A binder for this site on a 2Fe-2S ferredoxin has to grip a chemically mixed surface, where loops and a short stretch of helix set hydrophobic side chains among charges and backbone polar groups. Every structure and binding change described here was predicted by a computational model, and none was observed experimentally.

The target sequence was: MSDADTDVWDVTIEIPADADLEEAGETHTIRVGSEEYILAAAREQGLWVPADCQQGWCITCAATVLEGDVDQSDAKRYYSEDADADFALICTAKPNSDVTLKVGAHEELLRHRADTDRPPGSSKL

The starting design, a two-helix minibinder of 66 residues, was: SRRQFRRIYRRLFRVRHRQYMEWVRLKLEKRGSLSERKRRKLREQYRNMLKDVRQNAKWHYRRLNQ

In silico complex, binder last:
């Protein structure tokens, strides 16, 4: 029964007013399947949020999770301390619930990584 | 082409190098100075970052050319 359905969630994306994006200051809600990456779904719907590595080991795609849960199991470098501080790397984040997140958190995550003695990004490749 | 790969690599490198250097600056703000062991760890982390940039550049190159 559960094998026949893929959950689809509402993911609300808040874009800071000071973001270097056309959509600065806007809030967008998109439908994202539980097996889809939030970044990819956003870009398919024309919302071009920043990312570099797209493999979950750099911080450029960092967001703060304001509500809900995300699955970060595909991220190559995501620490428990990041999860404890409600950071997500949206290039490899999948929704486990309806989610509200605020993109553009890379500077905040960088400071957090310095405070917790974790590198800003690294890959086992 | 090798020129396309180098362009991808340089873009990724610039971003990651800036992030690494800012991260070091933030650590020094908190701690003042670093022991030789910690400096050695930072150099290792920088070398690992360079390997990651190279692998990430290859990943992007393959996607753009396939």
């Amino acid at each position: 029964m559960s094998d026949a359905d893929t959950d689809v969630w509402d993911v609300t994306i808040e874009i800071p007013a000071d973001a270097d994006l056309e959509e600065a200051g806007e809030t967008h809600t998109i439908r994202v399947g539980s097996e889809e990456y939030i970044l990819a779904a956003a870009r398919e719907q024309g919302l071009w949020v920043p990312a570099d590595c797209q493999q979950g080991w750099c911080i450029t795609c960092a967001a703060t999770v304001l509500e809900g849960d995300v699955d970060q199991s595909d991220a190559k470098r995501y620490y428990s301390e990041d999860a404890d501080a409600d950071f997500a790397l949206i290039c490899t984040a999948k929704p486990n619930s309806d989610v509200t997140l605020k993109v553009g958190a890379h500077e905040e995550l960088l400071r957090h990584r310095a405070d917790t003695d974790r590198p800003p990004g690294s890959s086992k490749l | 082409s090798r020129r396309q790969f180098r362009r991808i690599y340089r873009r990724l490198f610039r971003v990651r190098h800036r992030q690494y250097m800012e991260w070091v600056r933030l650590k020094l703000e908190k701690r003042g100075s670093l022991s030789e062991r910690k400096r050695r760890k930072l150099r290792e982390q920088y070398r690992n970052m360079l390997k990651d940039v190279r692998q990430n550049a290859k990943w992007h190159y393959r996607r753009l050319n396939q």

The first round changed Gln19 to Met in the binder's first helix, where glutamine lay against target Ile59 and hydrogen-bonded to Thr60. The mutant roughly matched the starting design in predicted binding and was not kept. Methionine retained only the Ile59 contact, while binder Asp52 gained a salt bridge to target Arg77, so the hydrogen bond was perhaps dispensable or compensated.

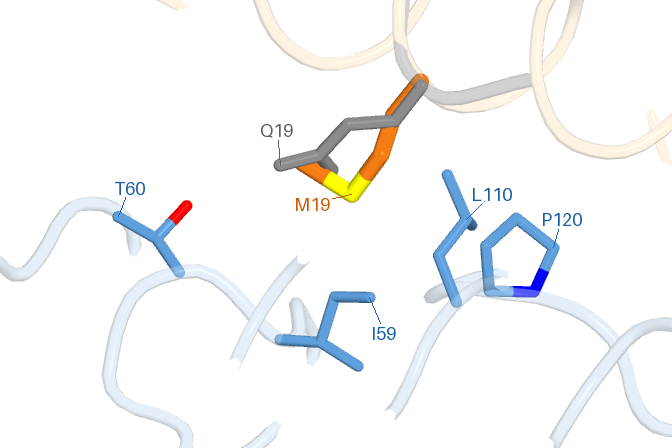
Gln19 to Met near target Ile59 and Thr60, with the old side chain gray, the new one orange and target residues blue. In every panel, a dashed line is a polar contact in that particular model; the description keeps to bonds found in a majority of the models.

Round two changed Asn56 to Arg in the second helix. The asparagine touched target Cys53 and Trp57 and hydrogen-bonded to Gln55 and the Cys53 backbone. Predicted binding diminished. The complex could not be placed reliably, but arginine was plausibly too long for this polar niche.

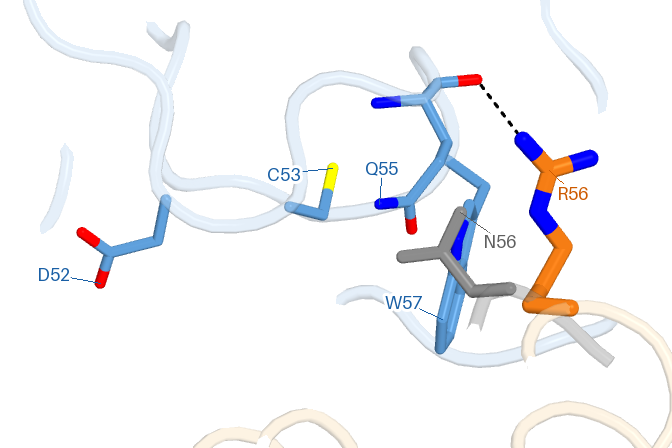
Asn56 to Arg near target Cys53, Gln55 and Trp57.

Next came Trp23 to Tyr, in the first helix. Tryptophan nestled among target Leu110, Arg113, Ala114, Arg118, Pro119 and Pro120, hydrogen-bonding to the Arg118 backbone. Computed affinity hardly moved, and tryptophan stayed. Tyrosine reproduced these contacts, suggesting that either hydrogen-bonding aromatic could serve.

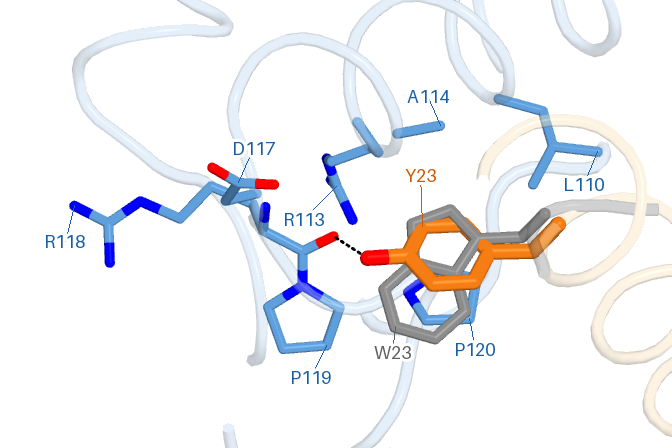
Trp23 to Tyr among target Leu110, Arg113, Arg118 and Pro120.

Round four combined binder Asp52 to Phe with Asn56 to Val. The aspartate rested on target Trp57 and Ser122, one turn from the asparagine that held Cys53 and Gln55. The pair was predicted to underperform the starting design. No dependable pose emerged; crowding at 52, lost hydrogen bonds at 56, or both could have been responsible.

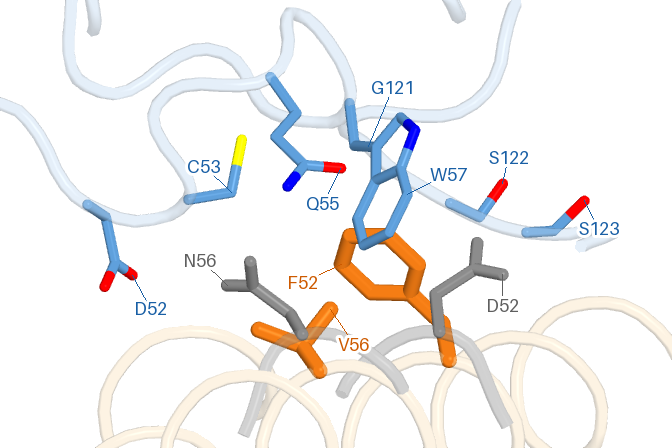
Binder Asp52 to Phe and Asn56 to Val near target Cys53, Trp57 and Ser122.

Round five changed binder Asp52 to Ala, again beside target Trp57 and Ser122. Modelled binding was enhanced, making this the best design so far. Alanine kept the Trp57 contact, while binder Arg16 replaced Val15 against target Asp52 and gained a hydrogen bond to Thr60. Removing a carboxylate beside the tryptophan probably lowered the cost of shedding water.

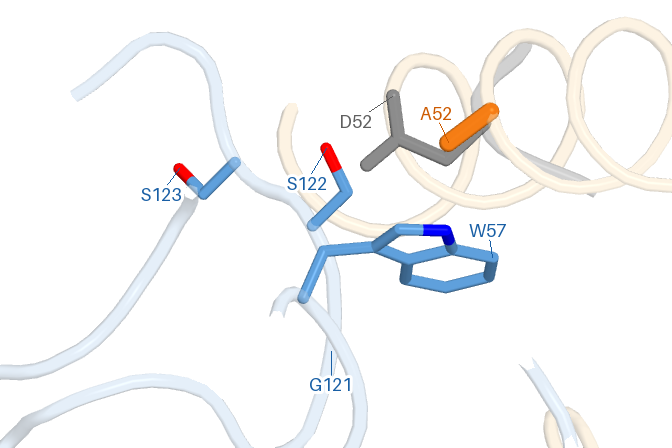
Binder Asp52 to Ala near target Trp57 and Ser122.

Round six changed Lys38 to Asp, at a second-helix position with no lasting target contact. Predicted affinity stayed about level, and lysine was retained. Aspartate found no partner either, which may explain the indifference, although binder Gln19 and His60 lost hydrogen bonds to the target.

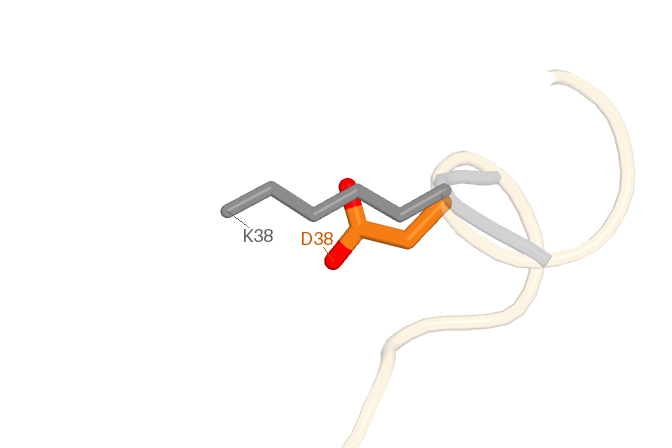
Lys38 to Asp, with no target residue near enough to draw.

Round seven changed Glu22 to Leu, where the first helix met target Leu110. The mutant fell short of the best design so far in computed binding. Leucine still met Leu110, but binder Arg16 lost its hold on target Asp52 and Thr60, suggesting an indirect cost.

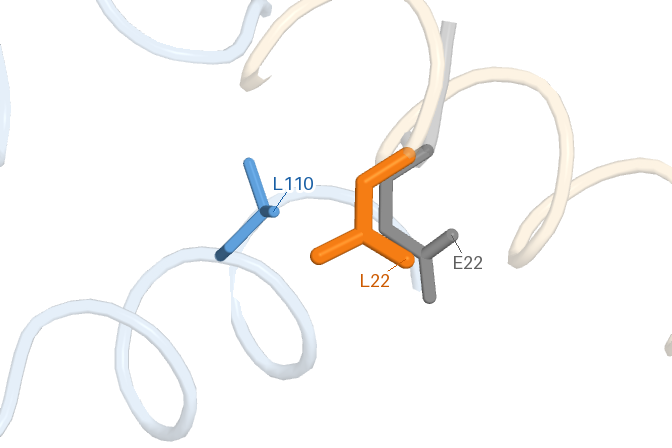
Glu22 to Leu beside target Leu110.

Round eight changed Lys30 to Arg, late in the first helix, where lysine grazed target Asp115. Predicted binding was preserved, and the mutation was left behind. Arginine formed a salt bridge with Asp115, but water may have competed too well for the pairing to pay.

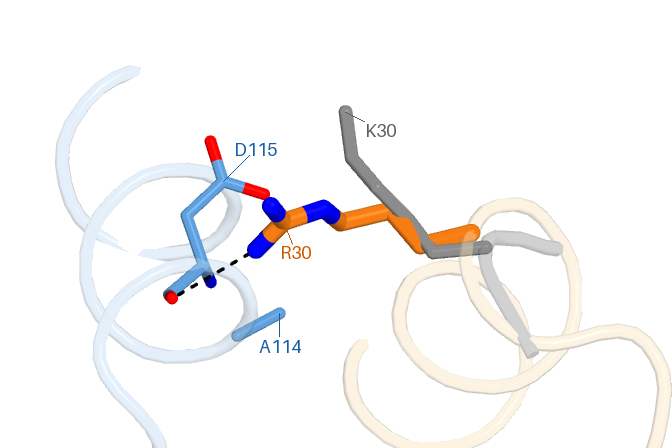
Lys30 to Arg near target Ala114 and Asp115.

Round nine revisited the contact with target Leu110 through Glu22 to Met. Modelled affinity moved downward. Like leucine, methionine kept that contact while binder Arg16 lost interactions with target Asp52 and Thor60. Glutamate may have helped seat the helix in a way neither hydrophobic residue could.

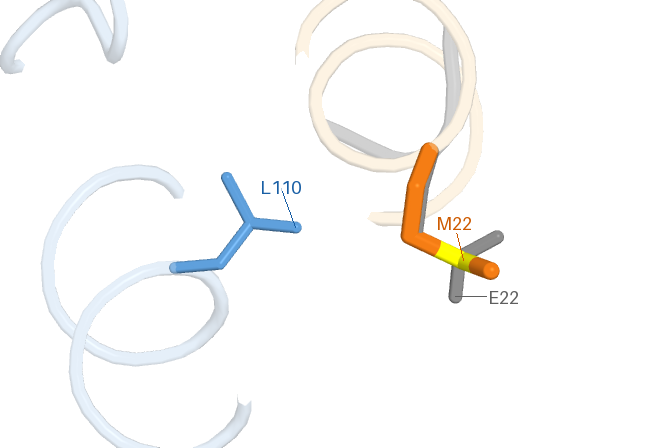
Glu22 to Met beside target Leu110.

Round ten paired Tyr20 to Phe with Glu29 to Asn in the first helix. Tyrosine brushed target Pro120, and glutamate formed a salt bridge with Arg111. The variant about equalled the best design so far in predicted binding and was not adopted. Phenylalanine still brushed Pro120 and asparagine had no steady partner, so neither the hydroxyl nor the bridge seemed essential.

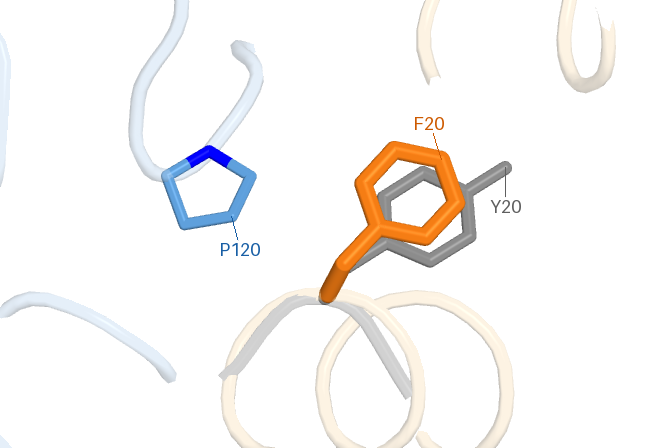
Tyr20 to Phe beside target Pro120.

Round eleven combined Lys27 to Leu with Asn48 to Gly, one in each helix. Lysine lay on target Ala114 and paired with Asp117; asparagine skimmed Ser122 and Lys124. Computed binding strengthened, and both mutations were carried forward. Leucine kept the Ala114 contact, glycine skimmed Ser122 and Ser123, and binder Lys38 took over the bridge to Asp117. Nonpolar packing or extra room for the target's tail could have helped, but neither mutation was tested alone.

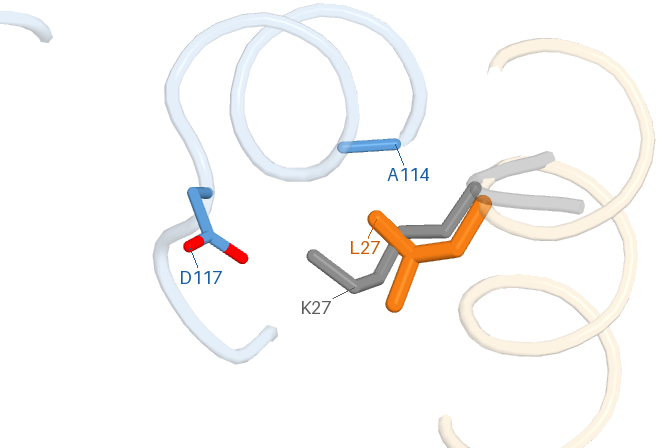
Lys27 to Leu near target Ala114 and Asp117.

Round twelve changed Gln19 to Leu, against target Ile59, and Ala52 to Tyr, against target Trp57 and Leu125. Predicted affinity dropped sharply, and the binding geometry was uncertain. As in round four, a large ring at binder position 52 may have crowded Trp57, though both rounds included a second mutation.

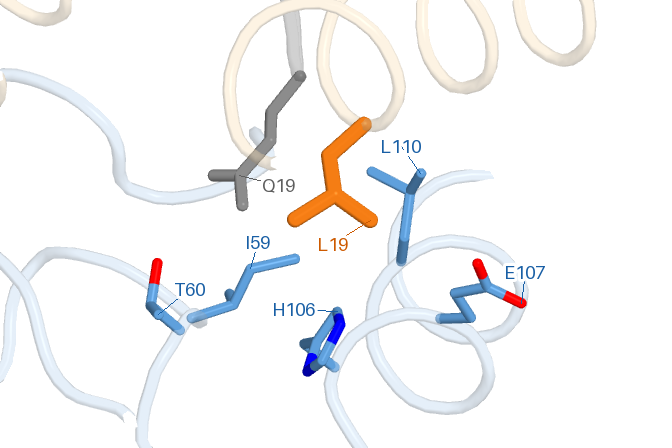
Gln19 to Leu near target Ile59, Thr60 and Leu110.

Round thirteen joined Trp23 to Phe, in the pocket around target Arg118, with Gly48 to Leu, close to target Ser122 and Ser123. In modelled binding, the variant trailed far behind the best design so far. No trustworthy pose was found. Phenylalanine could not donate the hydrogen bond to Arg118, and leucine may have obstructed the target's tail.

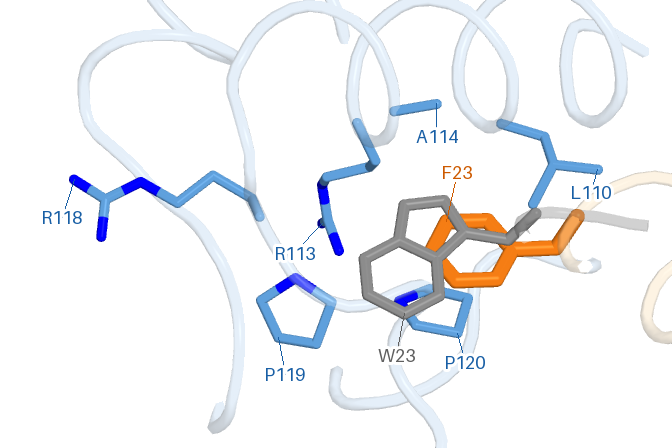
Trp23 to Phe among target Leu110, Arg118 and Pro120.

Round fourteen changed Gln45 to Arg, where the second helix leaned on target Ser123. Predicted binding weakened. Arginine lay against Pro119 instead, binder Lys30 settled onto target Asp115, and binder Lys38 lost its bridge to Asp117. The longer, charged side chain may have disturbed the fit along the tail.

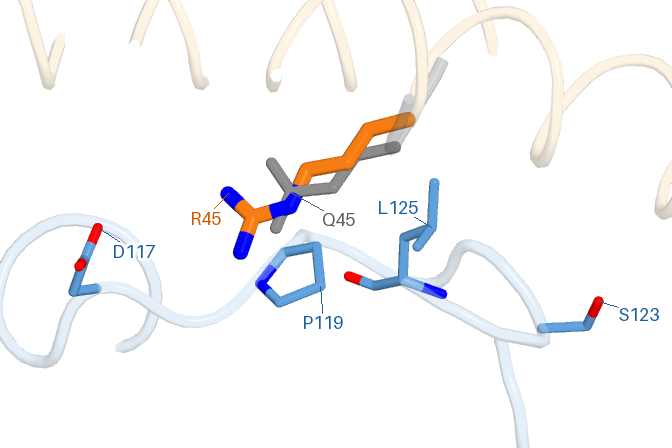
Gln45 to Arg near target Asp117, Pro119 and Ser123.

Round fifteen changed Trp59 to Leu, late in the second helix, where the ring covered target Gln54 and Gln55. Computed affinity fell steeply. Leucine only grazed Gln55, and losses elsewhere included binder Asn56's hydrogen bond to the target Cys53 backbone. The broad ring probably braced this end of the interface.

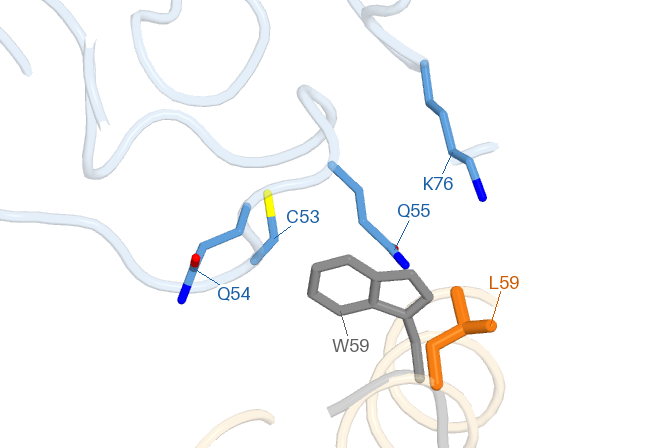
Trp59 to Leu near target Cys53, Gln54 and Gln55.

Round sixteen combined Leu27 to Pro, against target Ala114, with Lys51 to Thr, a second-helix position in glancing contact with target Leu125. The variant was predicted to bind far less well than the best design so far. Its placement was unreliable. Proline likely disrupted the first helix, although threonine could have contributed.

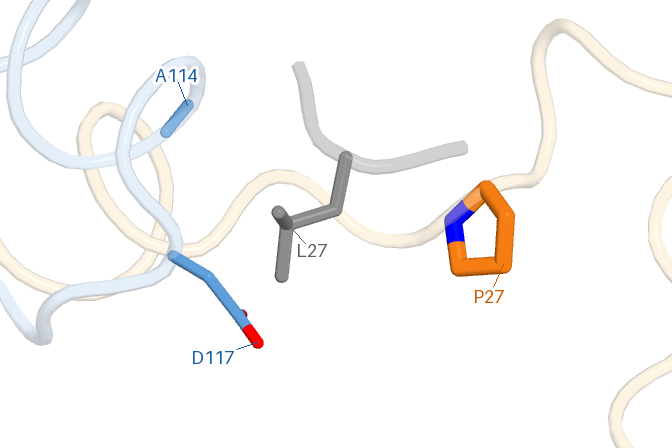
Leu27 to Pro near target Ala114 and Asp117, with the variant laid onto the earlier design's pose.

Round seventeen paired Trp23 to Tyr with Asn56 to Asp, altering residues that hydrogen-bonded to the target backbone at Arg118 and Cys53, respectively. Modelled binding was greatly diminished, with no convincing pose. Since tyrosine had been tolerated earlier, suspicion fell on aspartate, which lacks asparagine's donor group and would bring negative charge near target Asp52.

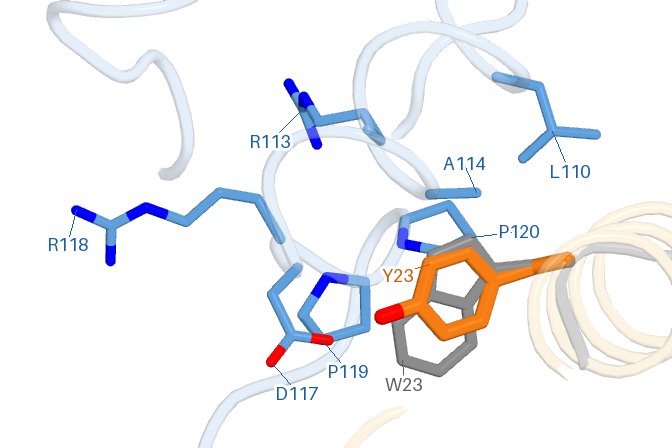
Trp23 to Tyr among target Leu110, Arg113, Arg118 and Pro120.

Round eighteen changed Arg16 to Phe in the first helix. Arginine lay against target Asp52, Trp57 and Cys58, with a salt bridge to Asp52 and a hydrogen bond to Thr60. Predicted affinity rose markedly, and the mutation was kept. Phenylalanine gave up those polar bonds and settled among Cys53, Trp57, Cys58 and Gly121, while binder Gln19 and Trp23 gained hydrogen bonds to the target backbone at Ile59 and Arg113, respectively. This largely nonpolar patch apparently suited a ring better than a charge.

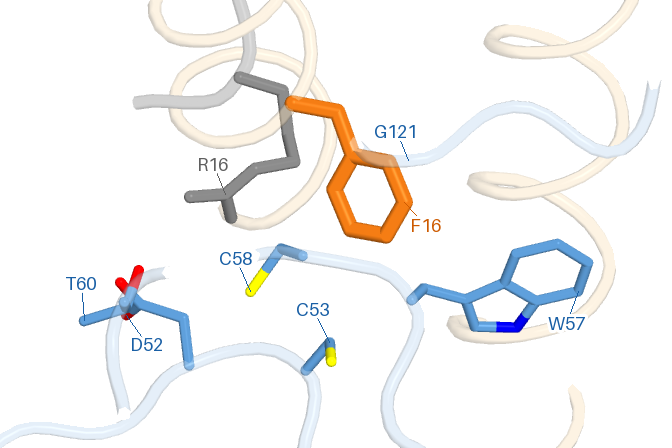
Arg16 to Phe among target Cys53, Trp57, Cys58 and Gly121.

The best design overall carried Arg16 to Phe, Lys27 to Leu, Asn48 to Gly and Asp52 to Ala. Its interface was modelled with confidence, and its predicted binding was far better than that of the start.

Its sequence was: SRRQFRRIYRRLFRVFHRQYMEWVRLLLEKRGSLSERKRRKLREQYRGMLKAVRQNAKWHYRRLNQ

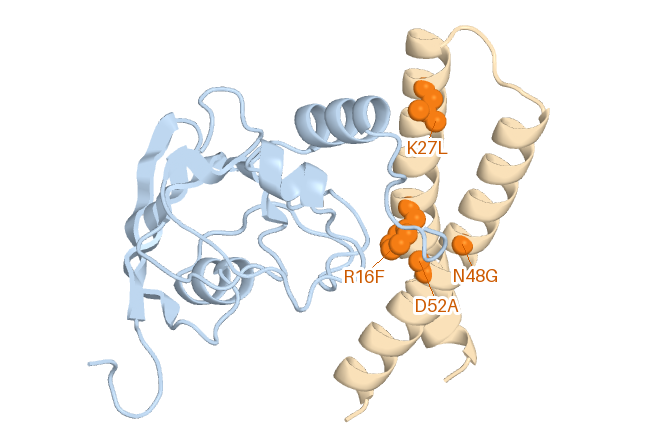
The whole final complex, with the target pale blue, the binder pale orange and side chains that differ from the start as orange spheres.

The predictions favored a binder that surrounded the target loop from Cys53 to Cys58 with an aromatic ring at position 16, a small nonpolar residue at 52, a hydrogen-bonding asparagine at 56 and a broad tryptophan at 59. At 23 they favored tryptophan or tyrosine, able both to fill the pocket and to bond to the target Arg118 backbone. Binder Leu27 and Gly48 were favored as a pair, Glu22 over leucine or methionine, and Gln45 over arginine, while salt bridges from positions 29 and 30 seemed to matter little. They argued against arginine at 56 and leucine at 59 and, less certainly because these mutations came in pairs, against valine or aspartate at 56, bulk at 48 or 52, phenylalanine at 23 and proline within the first helix.